A glutamate on a helix of the endodeoxyribonuclease RusA, from Micrococcales, offers a binder both its side chain and its backbone for hydrogen bonding. Beside it, strands display a mixture of aromatic, aliphatic and charged residues. The binder examined here is a nanobody that spans both surfaces.

Target sequence: MKVDFLIPQAMILTSNQRLNPHVKAKKTKALRQLAESESRGLRGPTPCRVIAWLGFQDRRRRDAPNWWPTIKALIDGMVDAGVWEDDNSTIIQGPDHRILDYRCQKGHVYVSIEIGPPEPARSSFLEHAKS

Starting nanobody: QVQLVESGGGLVQAGGSLRLSCTASGYTFQINIMAWYRQAPGKERELVAAIYIRGTPQYADSVKGRFTISRDNTKNTVSLQMDSLKPEDTAVYYCNALDLSEEGEEMDNFWGQGTQVTVSS

Backbone model:
């Protein structure tokens, strides 16, 4: 199961940003509401594995986990929609952050939240970005 | 291959309305995200509205409350109802479709040829 978003750069949150707390709260709320609306009526498996796929406007090398604040806001919105009862690690494995082989429109980041069955105990090595 | 055909552009007076339509053909499954972009002379192409596969709309601030995006997933058709048009809305409007490959690891990005919208004052 996948839930997909095309997020304007102006709504993107990254770990490296220095934002006014009110601006950060506004962007977080907007992302959360977007994901809640698009996830309404969906139900994910419990437990599950989550992969956050990121598509950028170019193929420059990026540290995908830097987008965790955006991904967290989207997952929180999905929890609000009832996809899961909550987002703790006993229910959700991940999210693992991965990069799509894709060029998104300029000024946007494409995000695909993939929800699948939990991986076997050996899957923790897959959390590393391919290089 | 996916082809996007736009219709509904034209000349309208300020305060008037137009409805744009775009149909994706040659697709293999439902289109994940459909959108309208616009480009005025000398400006960069900008997002006007997007609609996700489950029907959630997304609007640029400049068009909120005036434009309404909708889609028909059975025909892969996206429409943009444009009300209370302003001269600033004058641009070429492009239909856009984002489609996942069957395996979901790659994304195809398709553009229409564009349709002119001209709003006279």
């Amino acid at each position: 199961m996948k839930v997909d978003f095309l997020i304007p750069q102006a709504m993107i949150l990254t770990s490296n940003q220095r934002l006014n707390p009110h601006v950060k709260a506004k962007k977080t709320k907007a992302l959360r509401q977007l994901a809640e609306s698009e996830s309404r009526g969906l139900r994910g498996p419990t437990p599950c594995r989550v992969i956050a796929w990121l598509g950028f406007q170019d193929r420059r090398r990026r540290d995908a986990p830097n987008w965790w604040p955006t991904i967290k806001a989207l997952i929180d919105g999905m929890v609000d929609a009832g996809v899961w009862e909550d987002d703790n690690s006993t229910i959700i494995q991940g999210p693992d952050h991965r990069i799509l082989d894709y060029r998104c429109q300029k000024g946007h980041v494409y995000v695909s939240i993939e929800i699948g069955p939990p991986e076997p105990a050996r899957s923790s090595f897959l959390e590393h970005a391919k290089s | 291959q996916v082809q996007l055909v736009e219709s509904g552009g034209g000349l309208v007076q300020a305060g008037g309305s137009l409805r744009l339509s775009c149909t994706a053909s040659g697709y293999t499954f439902q289109i994940n995200i459909m959108a309208w972009y616009r480009q005025a002379p000398g400006k960069e192409r900008e997002l006007v509205a997007a609609i996700y596969i489950r029907g959630t709309p997304q609007y640029a601030d400049s068009v909120k409350g005036r434009f309404t995006i909708s889609r028909d997933n059975t025909k892969n058709t996206v429409s943009l109802q444009m009300d209370s048009l302003k001269p600033e809305d004058t641009a070429v409007y492009y239909c856009n479709a984002l489609d996942l490959s069957e395996e979901g690891e790659e994304m195809d990005n398709f553009w229409g040829q564009g349709t002119q919208v001209t709003v006279s004052s």

Every structure, gain, loss and neutral effect described is a computational estimate, not a measurement. Residues are numbered sequentially along each chain, without an antibody scheme.

At the start, the binder's CDR2 gathers around that glutamate, target E38. CDR1 meets target D4, F5, L6 and Y110, while CDR3 reaches across target K2, W53, Y102 and Y110. Each mutant is made from the running best, initially this starting design, and compared with it.

## Mutant 1: R54N+M107W

Introducing R54N+M107W into the binder sharply lowers its predicted affinity. In the starting design, R54 of CDR2 hydrogen-bonds to the backbone of target E38 and R40, and M107 of CDR3 rests against target Y102 and Y110. The mutant cannot be placed reliably on the target, and the effects of the shorter amide and the bulkier ring are not separated.

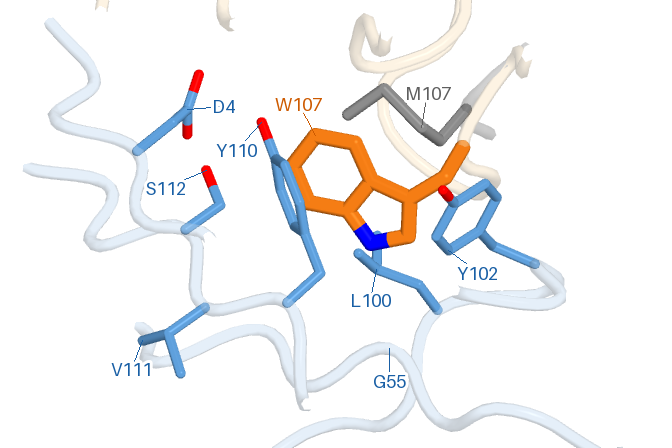
M107W laid onto the earlier pose, with the old side chain gray, the new one orange, and target residues including L100, Y102 and Y110 blue. Throughout, dashed lines are the polar contacts of just the one model drawn; the description keeps to bonds found in a majority of the models.

## Mutant 2: T56H+E103W

Built from the running best, the T56H+E103W mutant is predicted to be much the weaker binder. Binder T56 hydrogen-bonds to target S37 and E38, whereas binder E103 only grazes target K2. No dependable complex emerges. An imidazole may fit poorly where a small hydroxyl meets the helix, though the tryptophan could also contribute.

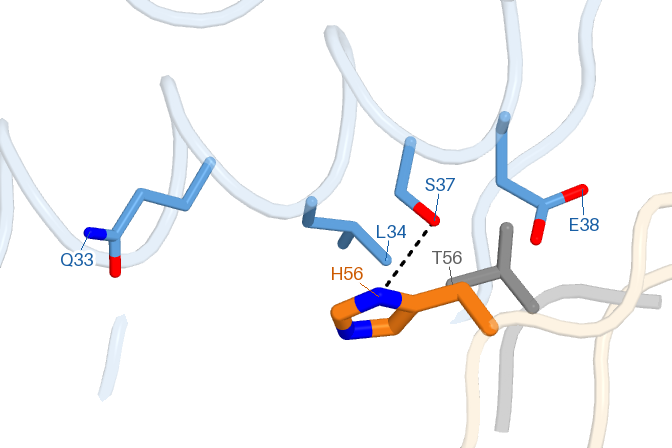
T56H beside target Q33, L34, S37 and E38.

## Mutant 3: T56Y+L100F

The binder receives T56Y+L100F, and the computed outcome is a steep decline in binding. Aromatic rings replace both the threonine at the target helix and the CDR3 leucine lying against target K2. The binding geometry becomes uncertain, so crowding at the helix is plausible but unproven.

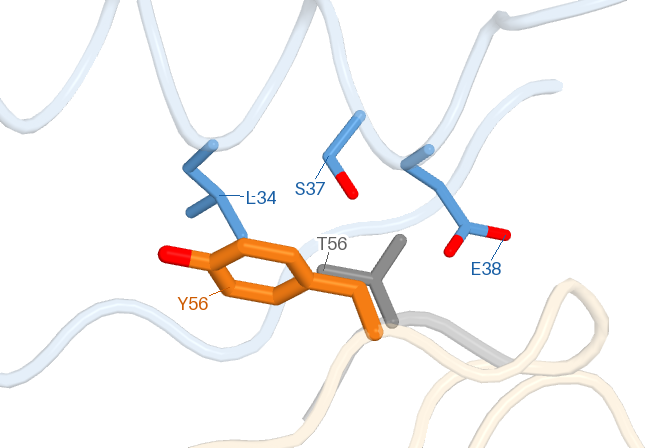
T56Y beside target L34, S37 and E38.

## Mutant 4: I33N+M107G

In the presence of I33N+M107G, modelled binding appears greatly diminished. I33 of CDR1 ordinarily covers target F5, L6 and Y110, sharing the last with binder M107. A polar amide and a glycine would both withdraw nonpolar surface from this patch, a likely cost, although no trustworthy structure confirms it.

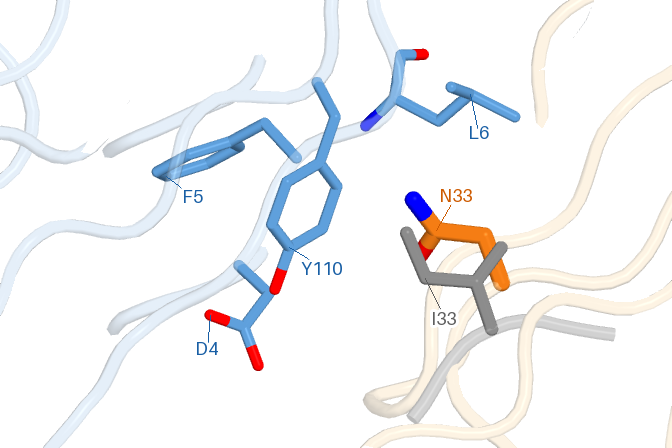
I33N among target D4, F5, L6 and Y110.

## Mutant 5: T56S+M107V

Grafting T56S+M107V onto the running best loosens its predicted grip. Serine keeps the hydroxyl facing the target helix but drops a methyl, and valine shortens the side chain facing target Y102 and Y110. Both are conservative substitutions, yet the mutant's placement is unresolved, and neither can be blamed alone.

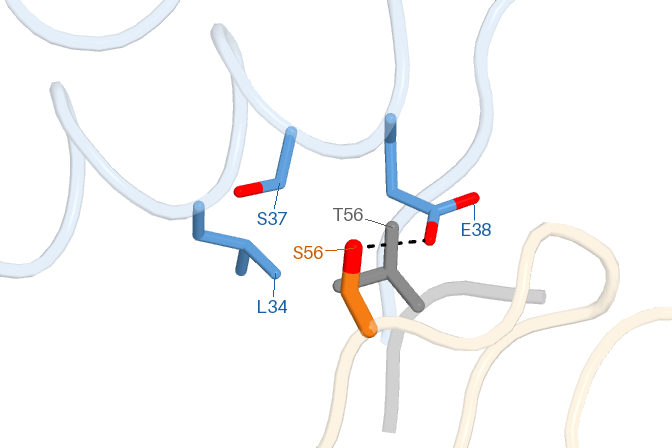
T56S near target L34, S37 and E38.

## Mutant 6: R54N

Introducing R54N alone greatly lowers the expected affinity and leaves no reliable pose. Arginine lies along target E38 and L42 while bonding to the target backbone, and asparagine is probably too short to do both. This substitution is enough to produce a loss like that of mutant 1, leaving the effect of M107W unknown.

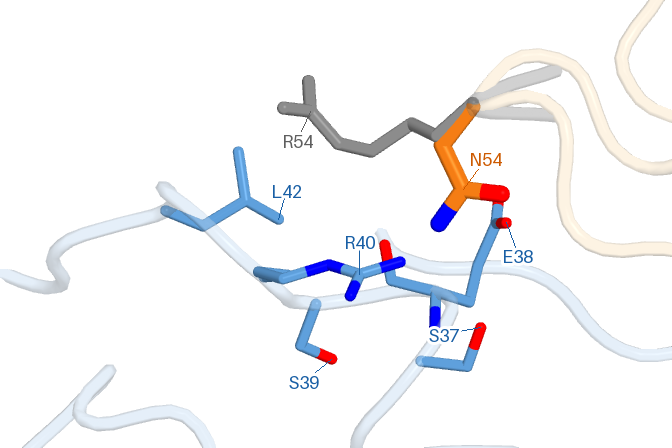
R54N laid onto the earlier pose, near target E38, R40 and L42.

## Mutant 7: E106K+M107E

The E106K+M107E mutant, made from the running best, is computed to bind far more weakly. Binder E106 sits near the like-charged target D101, so lysine might relieve a repulsion. However, M107E puts a carboxylate where methionine touches target tyrosines. Its desolvation may outweigh any relief, but the new contacts cannot be established.

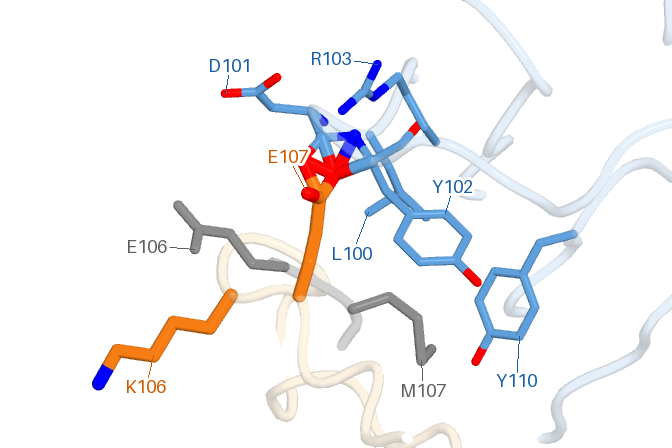
E106K+M107E near target L100, D101, Y102 and Y110.

## Mutant 8: L100H

A single substitution, L100H, is made, and the predicted outcome is improved binding. Where leucine touches only target K2, histidine also meets target W53, L100 and S112, and hydrogen-bonds to that serine. A flat ring with polar nitrogens seems well matched to this mixed surface. The close approach of binder E106 to target D101 also disappears. L100H is carried forward.

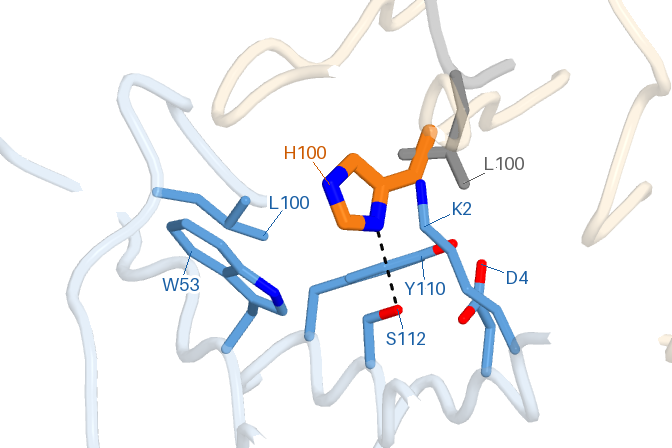
Binder substitution L100H among target K2, W53, L100 and S112.

## Mutant 9: H100Q+M107Y

With H100Q+M107Y present, computed binding appears essentially unaffected. Glutamine surrenders histidine's packing and hydrogen bond, merely brushing target K2 and D4. Tyrosine retains methionine's contacts with target L100, Y102 and Y110, and binder N109 gains hydrogen bonds to target Y102 and Q105. Gains and losses may cancel, and the pair is not retained.

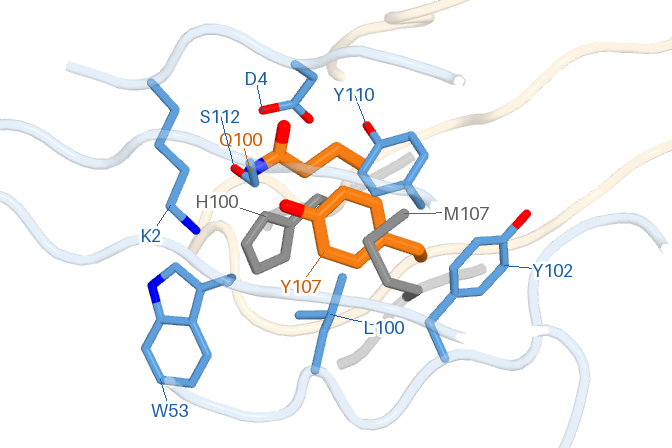
H100Q+M107Y with target K2, D4, W53, Y102 and Y110.

## Mutant 10: M107F

Grafting M107F onto the running best severely loosens its modelled grip. Phenylalanine touches the same target residues as methionine, L100, Y102 and Y110, while the backbone of binder T56 loses a hydrogen bond to target E38. These contacts hardly explain so large a decline, particularly as tyrosine is tolerated alongside H100Q.

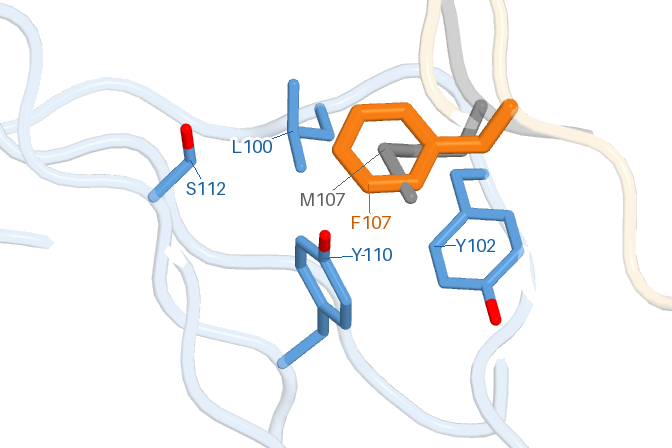
M107F against target L100, Y102 and Y110.

## Mutant 11: L98F

Introducing L98F into CDR3 lowers predicted affinity. Leucine spans target L6, Y102 and Y110, whereas phenylalanine keeps only the tyrosines, and framework L47 of the binder picks up target L6. The branched side chain may follow this surface better than a rigid ring does. Leucine stays.

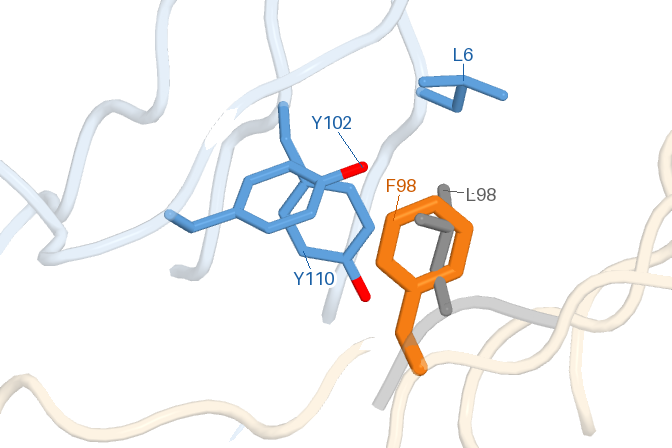
L98F beside target L6, Y102 and Y110.

## Mutant 12: R54Y+E105P

Built from the running best, R54Y+E105P is predicted to be the stronger binder. Binder Y54 forgoes the salt bridge that arginine makes with target E38 in the running best, but keeps its backbone hydrogen bond there and both packs against and bonds to target R40. Binder P105 preserves contact with target W53 and a backbone bond to target D101, adding packing against target L100 and D101.

Proline may also stiffen CDR3, though the credit cannot be divided. Both substitutions are carried forward, despite a lost salt bridge between binder E44 and target K106.

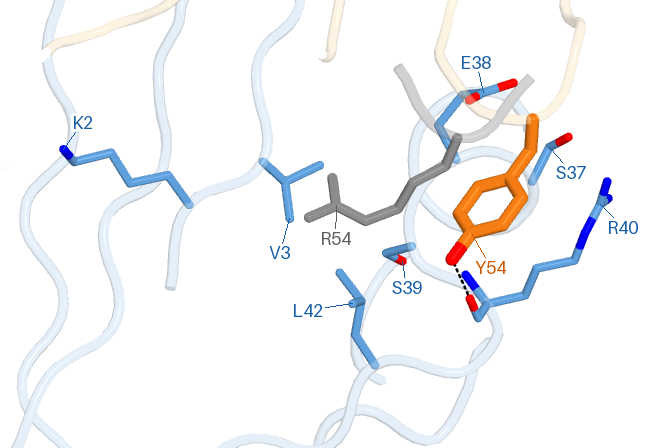
R54Y near target E38, R40 and L42.

## Mutant 13: N109E

The binder acquires N109E, and the expected outcome is a large decline in binding. Asparagine scarcely reaches target Y102, while glutamate packs against it and forms a hydrogen bond. Elsewhere, binder Y54 releases target R40, and binder P105 loses its backbone bond to target D101. The local gain may come at the expense of the wider fit.

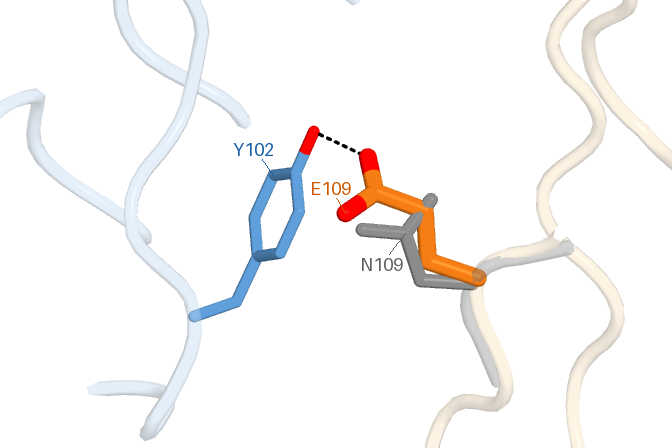
N109E beside target Y102.

## Mutant 14: T56S

In the presence of T56S alone, predicted binding appears diminished. Serine maintains the hydrogen bonds to target S37 and E38 but no longer touches target L34. Threonine's methyl probably supplies useful packing against the helix and may help orient the hydroxyl. Threonine is retained.

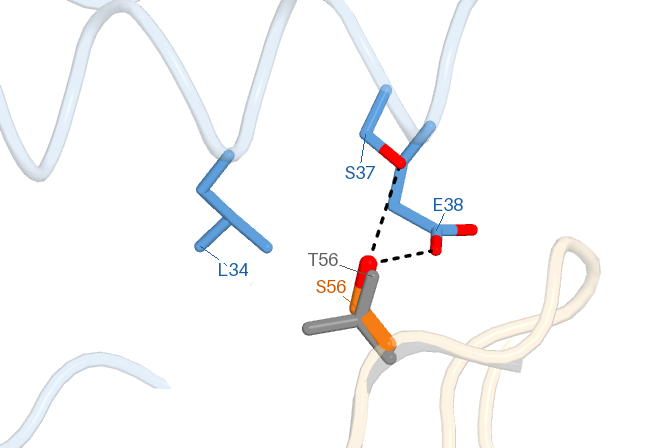
T56S against target L34, S37 and E38.

## Mutant 15: M107V

Grafting M107V onto the running best improves its computed grip. Valine reaches the same target L100, Y102 and Y110 as methionine, perhaps with less flexibility to lose on binding. Binder N32 also gains a hydrogen bond to the backbone of target D4, although binder E102 approaches the like-charged target E114. M107V is carried forward, a reminder that a member of a losing pair, as in mutant 5, can help in another setting.

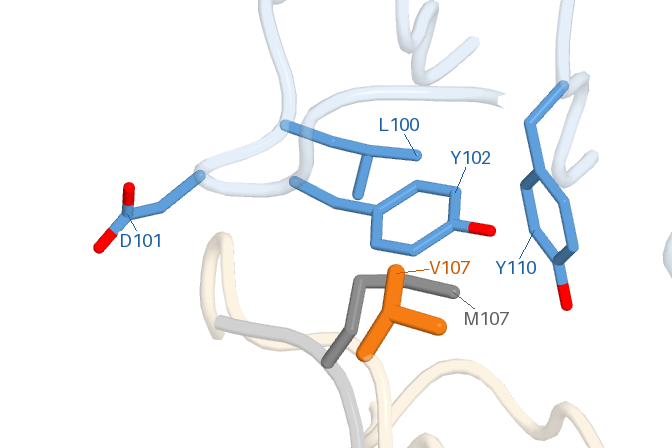
M107V among target L100, D101, Y102 and Y110.

## Mutant 16: Y52A+T56S

Introducing Y52A+T56S into CDR2 lowers modelled affinity. Binder Y52 links strand and helix, touching target F5, L34 and E38 and hydrogen-bonding to the backbone of target L6. Alanine keeps only the E38 contact. Binder S56 adds hydrogen bonds to the helix but also loses target L34, suggesting that extra polar contacts do not replace the missing packing.

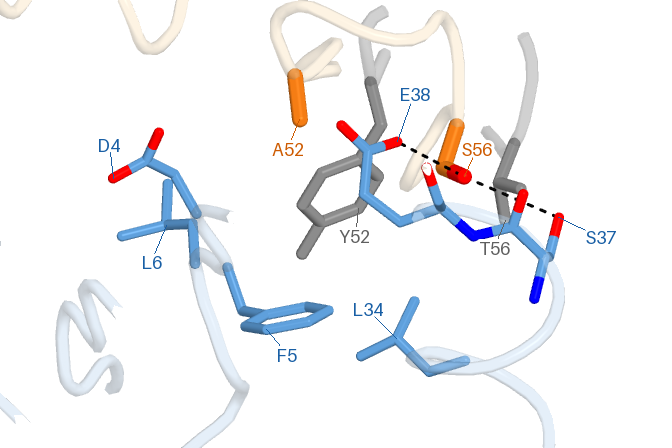
Y52A+T56S with target F5, L6, L34, S37 and E38.

## Mutant 17: Y52A+H100L

The Y52A+H100L mutant, derived from the running best, is expected to be by far the weaker binder. It removes the bridging tyrosine together with the histidine that bonds to target S112, and no credible pose remains. Weakening CDR2 and CDR3 at once plausibly accounts for the size of the loss.

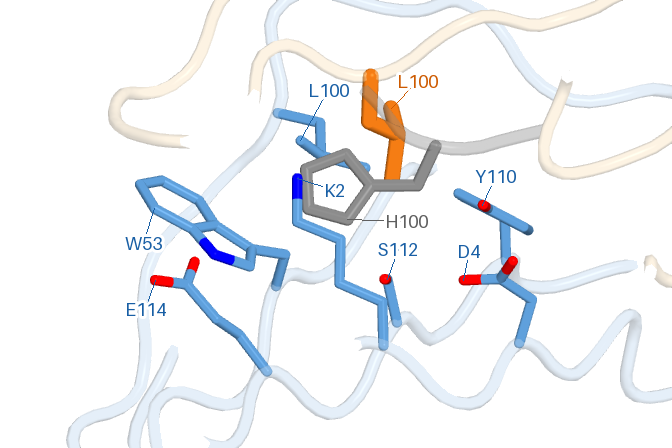
Binder substitution H100L near target K2, W53, L100 and S112.

## Mutant 18: N32R+I53K

The substitutions N32R+I53K are made, and the outcome is an improvement in predicted binding. In CDR1, R32 exchanges asparagine's bond to the backbone of target D4 for a salt bridge with its carboxylate, and packs against target K2 despite their like charges. Binder K53 simply keeps isoleucine's backbone bond to target E38. Positive charge may suit both acidic neighbours, but neither substitution is tested alone. Both are kept.

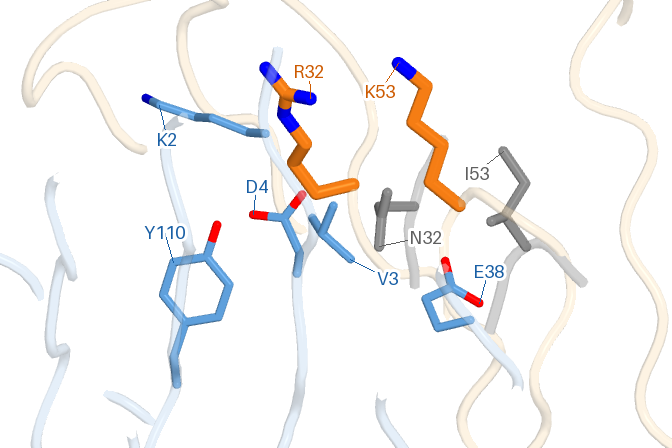
N32R+I53K with target K2, D4 and E38.

## What the target asks of a binder

The best design overall carries N32R+I53K+R54Y+L100H+E105P+M107V. It is predicted to bind far better than the starting nanobody, with a confidently modelled interface.

Final sequence: QVQLVESGGGLVQAGGSLRLSCTASGYTFQIRIMAWYRQAPGKERELVAAIYKYGTPQYADSVKGRFTISRDNTKNTVSLQMDSLKPEDTAVYYCNALDHSEEGPEVDNFWGQGTQVTVSS

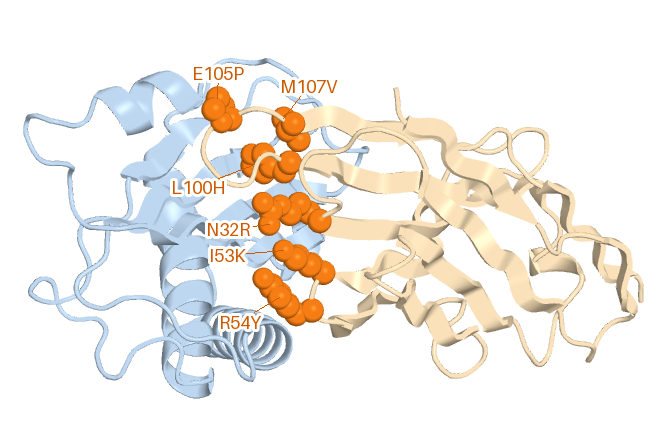
The final complex, with the target pale blue, the binder pale orange, and side chains that differ from the start as orange spheres.

At the helix around target E38, the predictions favor a CDR2 that combines backbone hydrogen bonds with side-chain packing. Binder Y52 bridges to the strand, T56 supplies both hydroxyl and methyl, and position 54 takes a large residue able to pack and hydrogen-bond, such as tyrosine or arginine.

Across the target's strands, they favor branched aliphatic residues at binder positions 33, 98 and 107, and histidine at 100, where the surface turns partly polar. Binder P105 near target W53 is favored together with Y54, and binder R32 near target D4 together with K53.

They disfavor asparagine at binder position 54, serine at 56, phenylalanine at 98 or 107, and glutamate at 109. Rings at 56, alanine at 52, asparagine at 33, and glycine or glutamate at 107 also look unpromising, although that evidence comes only from paired substitutions.